The target is the thiosulfate sulfurtransferase GlpE from Usitatibacter.

Target sequence: MANAPVVREIPATELKAMFDRGETFELIDVRTRAERSIAEIHGSRLLDQGSYDALTQLDHDTPLVFTCHHGERSRQAAQHFAQLGFENVSNVSDGIDGWSLSVDPGVRRY

Starting nanobody, numbered sequentially along the chain like the target: QVQLQESGGGLVQAGGSLRLSCAASGSTSSIIVMGWYRQAPGKEREFVAGIDSDGNTYYADSVKGRFTISRDNDTVYLQMNSLKPEDTAVYYCAAEASLGSGPVDNRLYWGQGTQVTVSS

Predicted complex (target, then binder):
Amino acid sequence: MANAPVVREIPATELKAMFDRGETFELIDVRTRAERSIAEIHGSRLLDQGSYDALTQLDHDTPLVFTCHHGERSRQAAQHFAQLGFENVSNVSDGIDGWSLSVDPGVRRY
Amino acid sequence: QVQLQESGGGLVQAGGSLRLSCAASGSTSSIIVMGWYRQAPGKEREFVAGIDSDGNTYYADSVKGRFTISRDNDTVYLQMNSLKPEDTAVYYCAAEASLGSGPVDNRLYWGQGTQVTVSS
Repeated sequence: MANAPVVREIPATELKAMFDRGETFELIDVRTRAERSIAEIHGSRLLDQGSYDALTQLDHDTPLVFTCHHGERSRQAAQHFAQLGFENVSNVSDGIDGWSLSVDPGVRRY
Repeated sequence: QVQLQESGGGLVQAGGSLRLSCAASGSTSSIIVMGWYRQAPGKEREFVAGIDSDGNTYYADSVKGRFTISRDNDTVYLQMNSLKPEDTAVYYCAAEASLGSGPVDNRLYWGQGTQVTVSS
């Protein structure tokens, strides 16, 4: 029996822990290019038409982590990929704002 | 499809001001961000300022406090005050537009550019 699609909600501090453990995953930034020009999480890739096409071709057991400014836009993108059949999908619930506050103060807030 | 037309460039002395305009046409209801990038000779194109459909504004640190972006319908303006020789560049209007039904299907459109030259 297939399980219902599930998106895990994780805080920025758990994303940091995933990096520290050396976990392999795709970190996907769903913000605008203007926002990304202000600040970005190192290791993230912007979701655009090209990266979307590339991501949808990945094996569905590939871990995907979605982020935006505060977690709302990225939750919707995460839900979309879970519905496409991706089995390991997470949303950074406090976004790059939470990353700046709790992980890396060198990442500018806006 | 979106087309962008810049205007307002020119030659100005350091400390002076210029106002750039960018008129968007075509599928303008799909535009989510309009803004400006610039490219000086021998350098990479860099972000200057942007305004989104909610009215939020974004500025590169190098221009914050000196440049102001604003929007009137499908036209975006960049008021450039306290200009410095290092602001000399071709300024490109850019628009991010959502053209699909997927979770993100953004396209980036560019104008042809307008020259700004700030003499010392």

All structures and binding outcomes here are computed predictions, and none has experimental backing.

The first design was E96Q, in the binder's CDR3. E96 lay against the target's T32 and R33 and hydrogen-bonded to the backbone of R33. In the model, E96Q seemed highly unfavorable to binding, and the nanobody could no longer be placed reliably on the target. R33 sits at the start of a helix, where exposed backbone NH groups generally welcome a negative charge. Glutamine has nearly the shape of glutamate but is neutral, so the lost charge was the likely cause.

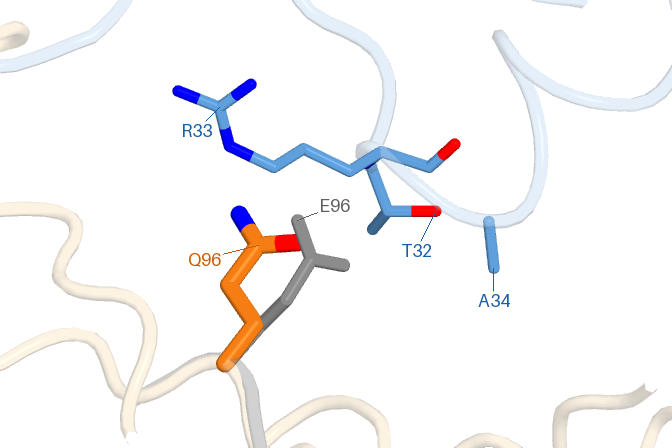
E96Q laid onto the parent's pose near target T32, R33 and A34, with the old side chain in gray, the new one in orange and the target's residues in blue. These views use one predicted model apiece and draw its polar contacts as dashes; the text follows the consensus of the predictions, so the two can differ.

R107Y replaced a CDR3 arginine that only grazed the target's Q49. Our model suggested that it did not affect recognition of the target. The tyrosine rested against Q49, while binder V104 picked up target D48 and Q49, and binder E96 gained a hydrogen bond to the backbone of target A34. These extra contacts brought no clear predicted benefit, and the parent, the best design so far, stayed as it was.

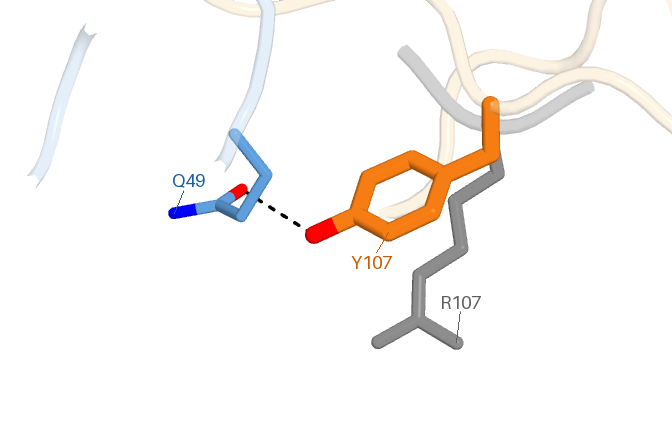
R107Y beside target Q49.

Y59W/L108M changed two binder loops at once. Y59 in CDR2 brushed the target's I38, and L108 in CDR3 leaned on the target's R33. For this variant, predicted binding improved, and it became the parent. W59 lay against the target's R108 and made a backbone hydrogen bond to it, while the binder's M108 kept the contact with R33. A broad indole ring is a good partner for arginine, which may have helped, though the two changes were not tested apart.

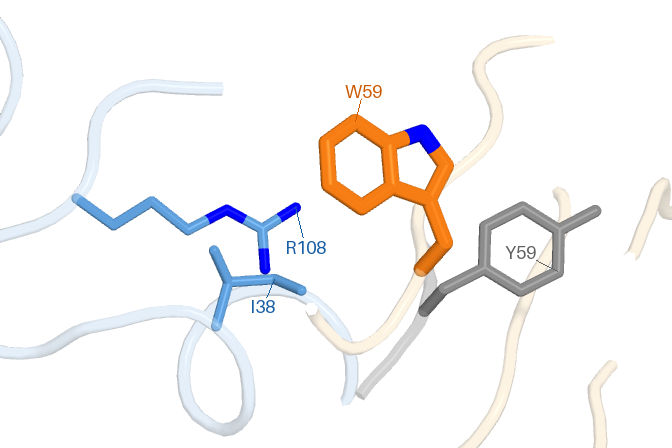
Y59W with target I38 and R108.

Next came Y58F/E96N. The binder's Y58, in CDR2, sat against target E35, I38 and Y110, and E96 held the backbone of target R33. The model expected binding to fall sharply and found no dependable pose. Asparagine is both neutral and shorter than glutamate, which could have been enough given E96Q, but the tyrosine's hydroxyl was lost in the same step.

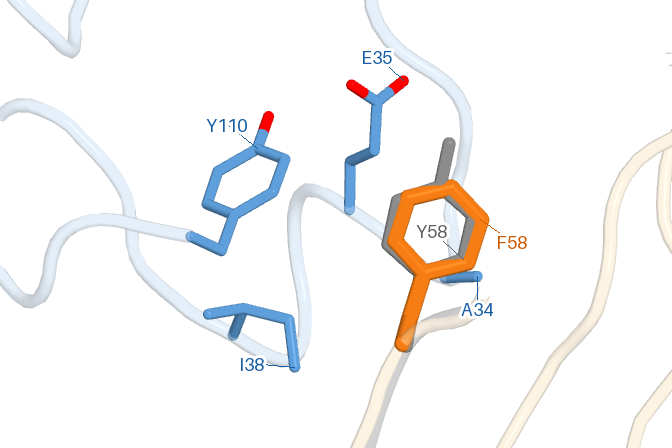
Y58F laid onto the parent's pose, with target A34, E35, I38 and Y110.

In I32L/P103I/N106W, the binder's I32 in CDR1 had skimmed target T32, P103 in CDR3 had touched target A77 and H80, and N106 had no steady partner. The predicted interface was plausibly as stable as before. I103 kept A77 but not H80, and neither L32 nor W106 settled on the target. The added hydrophobic bulk apparently found little to bury itself against, and the changes were dropped.

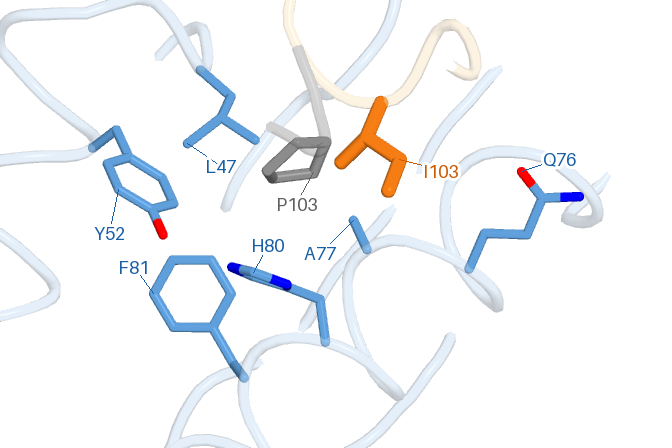
P103I among target L47, Y52, Q76, A77, H80 and F81.

E96S/P103V/V104I altered three CDR3 residues: E96 at the target's T32 and R33, P103 at its A77 and H80, and V104 at its L47. The predicted affinity came out far behind the parent's, with no trustworthy pose. The changes at 103 and 104 were chemically modest, so suspicion fell mainly on serine, which has neither the reach nor the charge of glutamate.

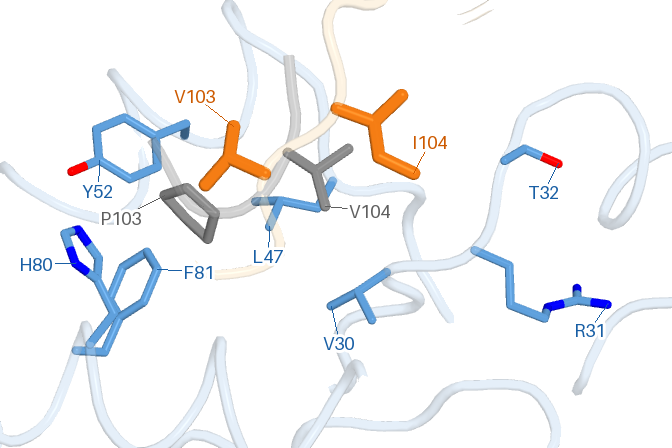
V104I and P103V near target V30, T32, L47, Y52, H80 and F81.

D105E/N106H/M108I moved further along CDR3. D105 barely reached target Q49, N106 had no lasting contact, and M108 rested on target R33. The combination seemed favorable to predicted binding and became the new parent. E105 had no steady partner, H106 lightly touched target V30, and I108 stayed on R33. These small differences do not explain the gain, and none of the three changes can be credited alone.

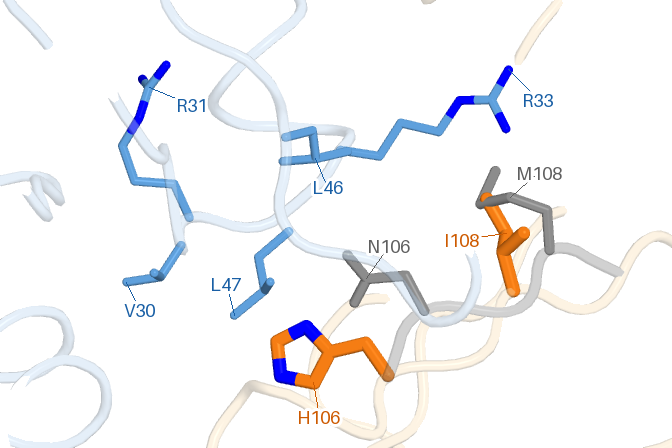
N106H and M108I near target V30, R31, R33, L46 and L47.

P103I/V104F followed. In the new parent, binder P103 only just met target A77, and V104 sat against target L47 and Y52. Our model suggested that recognition stayed about the same. I103 lay on the target's R73, while F104 lay along its Q76, A77 and H80. The phenyl ring had traded one patch for another, which may be why nothing was gained, and the parent was kept.

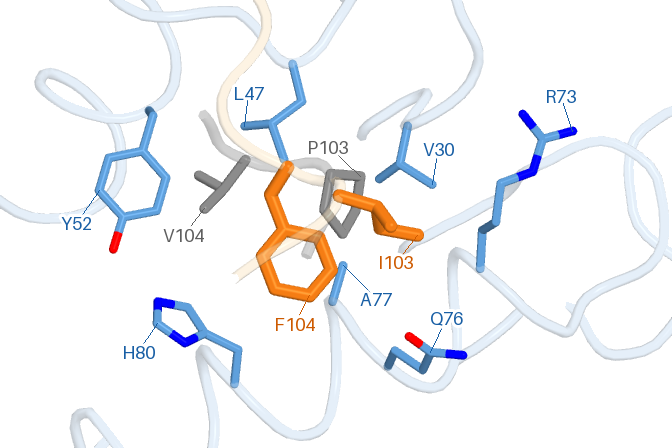
V104F and P103I with target V30, L47, Y52, R73, Q76, A77 and H80.

Y58L/E96D/R107H touched three separate contacts. Binder Y58 covered target E35, I38 and Y110, E96 now hydrogen-bonded to the backbone of both R33 and A34, and R107 hydrogen-bonded to target Q49. For this variant, binding probably deteriorated severely, as the model gave no reliable complex. Aspartate keeps the charge but is one carbon shorter, so it may have fallen short of the helix. The loss of the aromatic ring at 58 could also have been responsible.

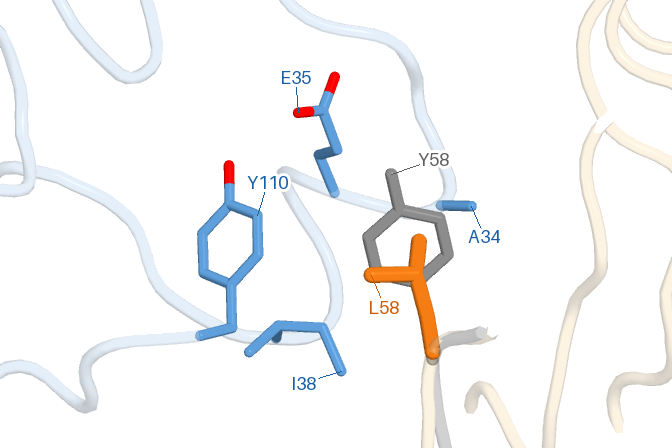
Y58L beside target A34, E35, I38 and Y110.

E96F put an aromatic ring in place of the binder glutamate that met target T32, R33 and A34. The model expected binding to fall steeply, and no convincing pose remained. Phenylalanine offers plenty of surface but cannot accept the backbone hydrogen bonds. Together with E96Q, this suggested that the site needs a charged acceptor and that filling the space is not enough.

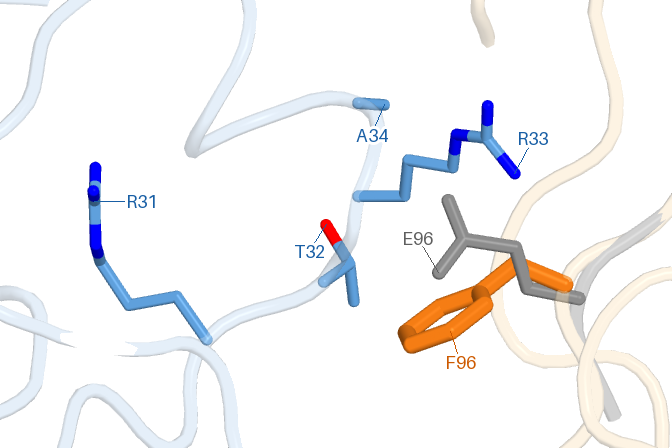
E96F laid onto the parent's pose, with target R31, T32, R33 and A34.

Y58N/P103G shrank two binder residues: Y58, which lay on target E35, I38 and Y110, and P103, which grazed target A77. The predicted interface was plausibly much less stable, and the nanobody's position became uncertain even with E96 intact. Asparagine cannot cover the surface that a tyrosine ring does, and glycine may have loosened CDR3. Either could have contributed.

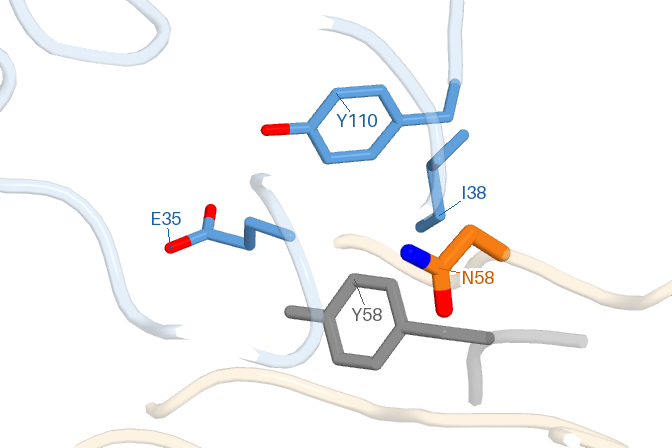
Y58N with target E35, I38 and Y110.

W59Y/E96F restored the binder's original tyrosine at 59, where tryptophan had made a backbone hydrogen bond to target R108, and again removed the glutamate from target R33 and A34. Its predicted affinity came out far behind, without a credible pose. E96F had done as much alone, so this design said little about position 59.

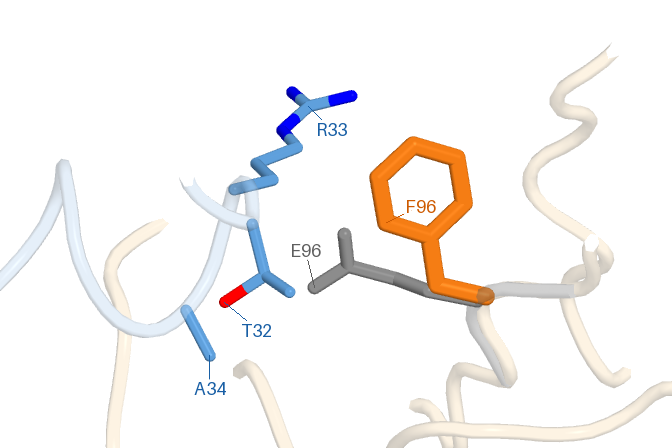
E96F laid onto the parent's pose near target T32, R33 and A34.

In E96D/P103L/V104M, the binder residues replaced were E96 at the start of the target's R33 helix, P103 at the edge of target A77, and V104 on target L47 and Y52. The set seemed strongly unfavorable to predicted binding, leaving no well-defined complex. Both designs with aspartate at 96 had now lost the pose. That fit a need for glutamate's length as well as its charge, although aspartate was never tried alone.

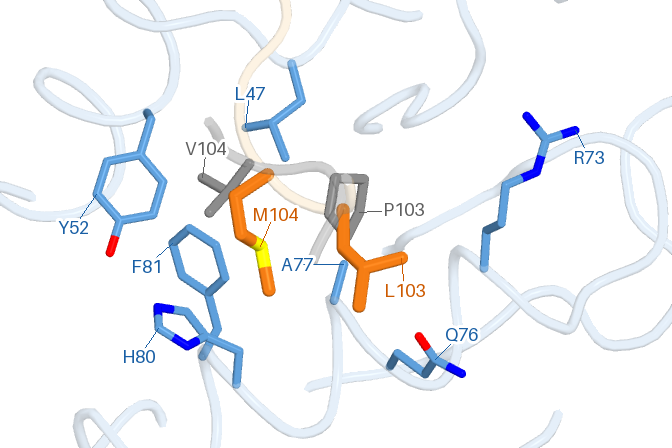
V104M and P103L among target L47, Y52, R73, Q76, A77, H80 and F81.

R107K swapped one positive side chain for another where the binder hydrogen-bonded to target Q49. Our model suggested no real effect on recognition. The lysine made no steady contact, binder V104 let go of target L47 and Y52, and binder P103 moved onto Y52. With arginine, tyrosine and lysine all faring alike, the Q49 contact appeared dispensable and this stretch of CDR3 fairly adaptable. The parent kept its arginine.

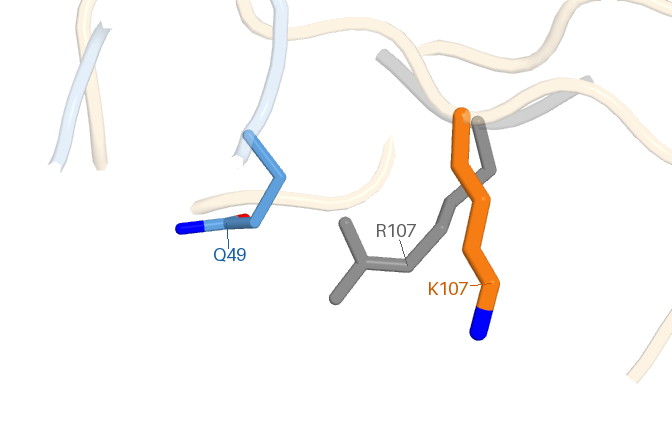
R107K beside target Q49.

Y58F/W59P/I108M changed the binder's Y58 on target E35, I38 and Y110, its W59 at target R108, and its I108 on target R33. For this variant, predicted binding deteriorated greatly. F58 kept I38 and Y110 but lost E35, P59 retained the backbone hydrogen bond, and M108 still touched R33. The binder's K64 also came close to the target's R108, bringing two positive charges together. Proline may have reshaped the end of CDR2, but the three changes could not be separated here.

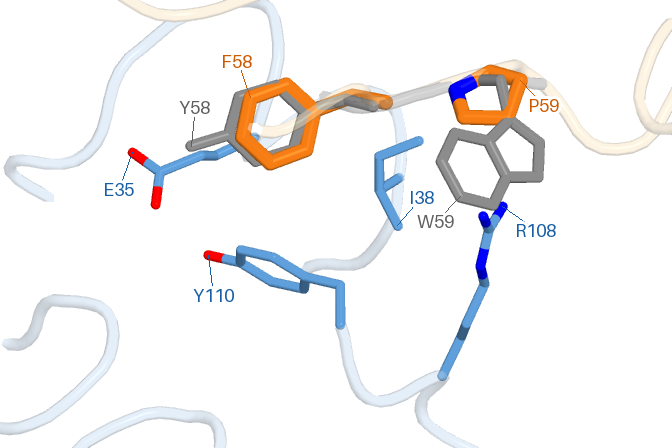
Y58F and W59P with target E35, I38, R108 and Y110.

Y58F by itself removed only the hydroxyl from the binder ring that lay on target E35, I38 and Y110. The model expected binding to fall, though less than with the triple change. F58 still touched all three residues, so the contacts alone do not account for the loss. The hydroxyl may suit the polar surroundings of E35 and Y110. The milder result also implied that W59P, I108M or both had added to the previous drop.

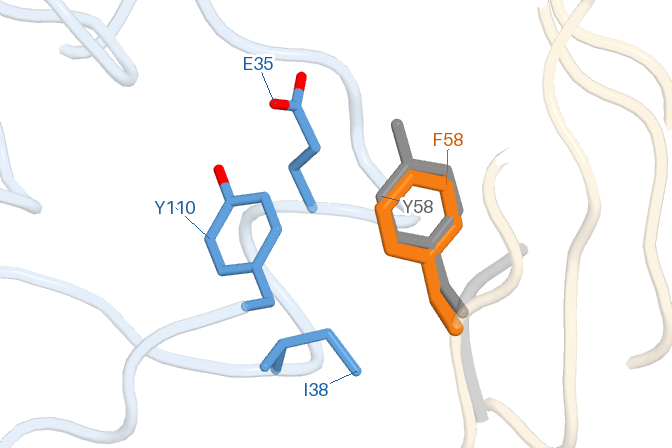
Y58F against target E35, I38 and Y110.

Y58M/E96T/V104R replaced the binder's tyrosine on target E35, I38 and Y110, its glutamate on target R33 and A34, and its valine on target L47 and Y52. The predicted interface was plausibly far less stable, and the model could not settle on a pose. Threonine lacks the charge and length that position 96 seemed to need. The design also gave up the ring at 58 and put a charge on a largely hydrophobic patch, so there were several possible causes.

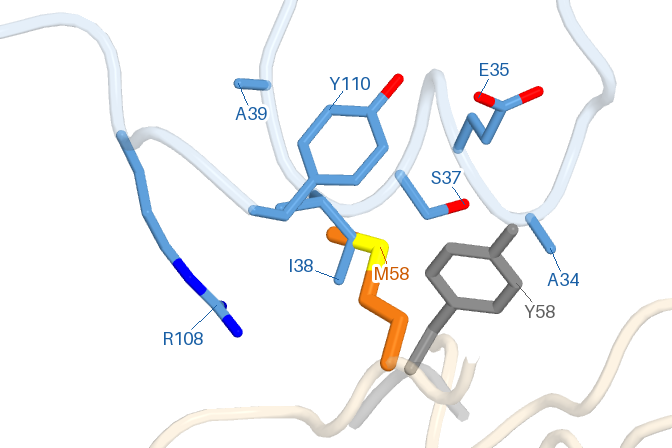
Y58M laid onto the parent's pose, with target E35, S37, I38, R108 and Y110.

V104W enlarged the binder valine that rested on target L47 and Y52. Its predicted affinity came out ahead, and it became the parent. The tryptophan kept both contacts and added target V30, Q76, A77 and H80. Binder P103 now lay against target R73 and Q76, and binder V33 gained target A34. Valine had reached one side of this site and phenylalanine, in P103I/V104F, the other. The larger indole spanned both, which probably explains the gain.

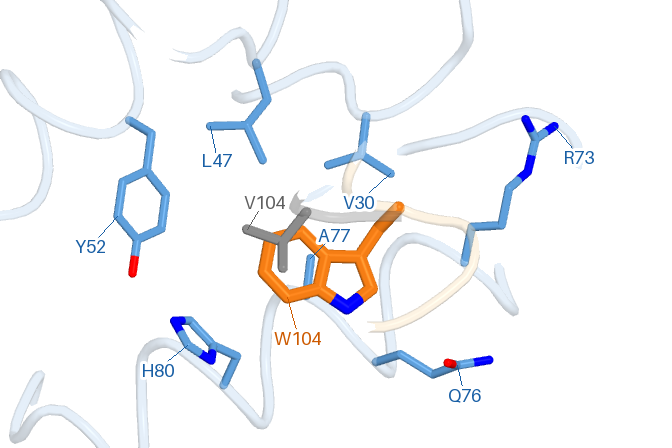
V104W, with the old binder laid onto the new pose, among target V30, L47, Y52, R73, Q76, A77 and H80.

E105D restored the starting aspartate at a CDR3 position with no steady target contact. In the model it seemed inconsequential for binding. The aspartate found no partner either, so the length of this acid probably mattered little, and the parent kept E105.

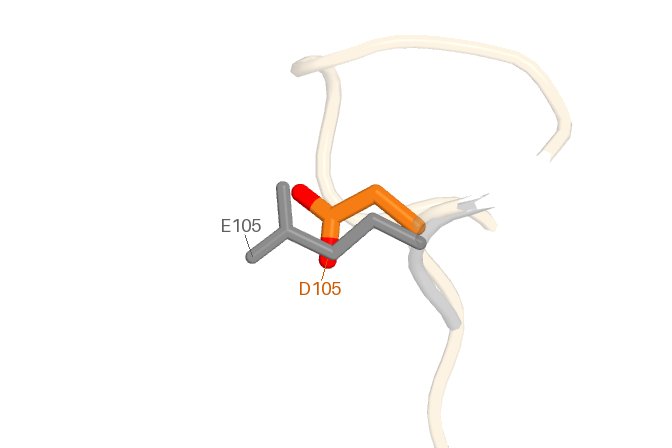
E105D, with no target residue close enough to be drawn.

The best design overall was therefore the V104W variant, which carried Y59W/V104W/D105E/N106H/L108I relative to the start. Its predicted binding was far better than the starting nanobody's, and its modelled interface was confident.

Final sequence: QVQLQESGGGLVQAGGSLRLSCAASGSTSSIIVMGWYRQAPGKEREFVAGIDSDGNTYWADSVKGRFTISRDNDTVYLQMNSLKPEDTAVYYCAAEASLGSGPWEHRIYWGQGTQVTVSS

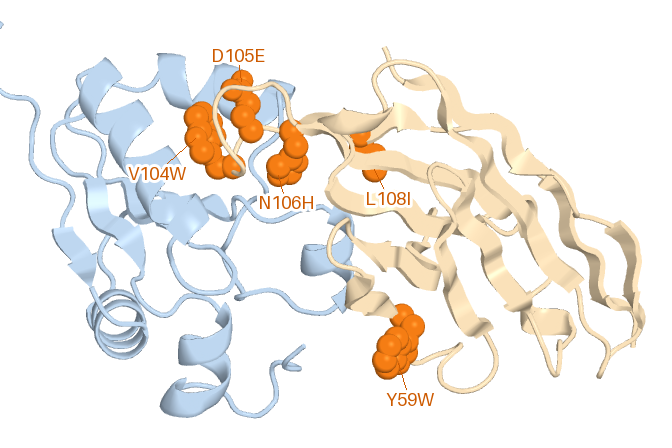
The whole final complex, with the target in pale blue, the binder in pale orange and the side chains that differ from the start as orange spheres.

For this target, the predictions favored above all a glutamate at binder position 96, hydrogen-bonded to the backbone of target R33 and A34. Every design that replaced it lost its pose, including one with glutamine as the only change. They also favored tyrosine at 58, hydroxyl included, against target E35, I38 and Y110, and tryptophan at 104, bridging the target's V30, L47 and Y52 to the helix bearing Q76, A77 and H80.

Around these, the best model had a hydrophobic residue at binder 108 on target R33, binder H106 hydrogen-bonded to the backbone of target V30 and R31, and binder W59 at target R108, though none was tested singly. Binder V33 on target T32 and A34, F47 on target A34, S37 and I38, and the salt bridge from D61 to target R108 were present but never varied. Binder positions 105 and 107 tolerated the single changes tried, and 103 accepted isoleucine. The predictions argued against neutralizing or shortening E96 and against trimming Y58, and, less certainly, against proline at 59 or glycine at 103.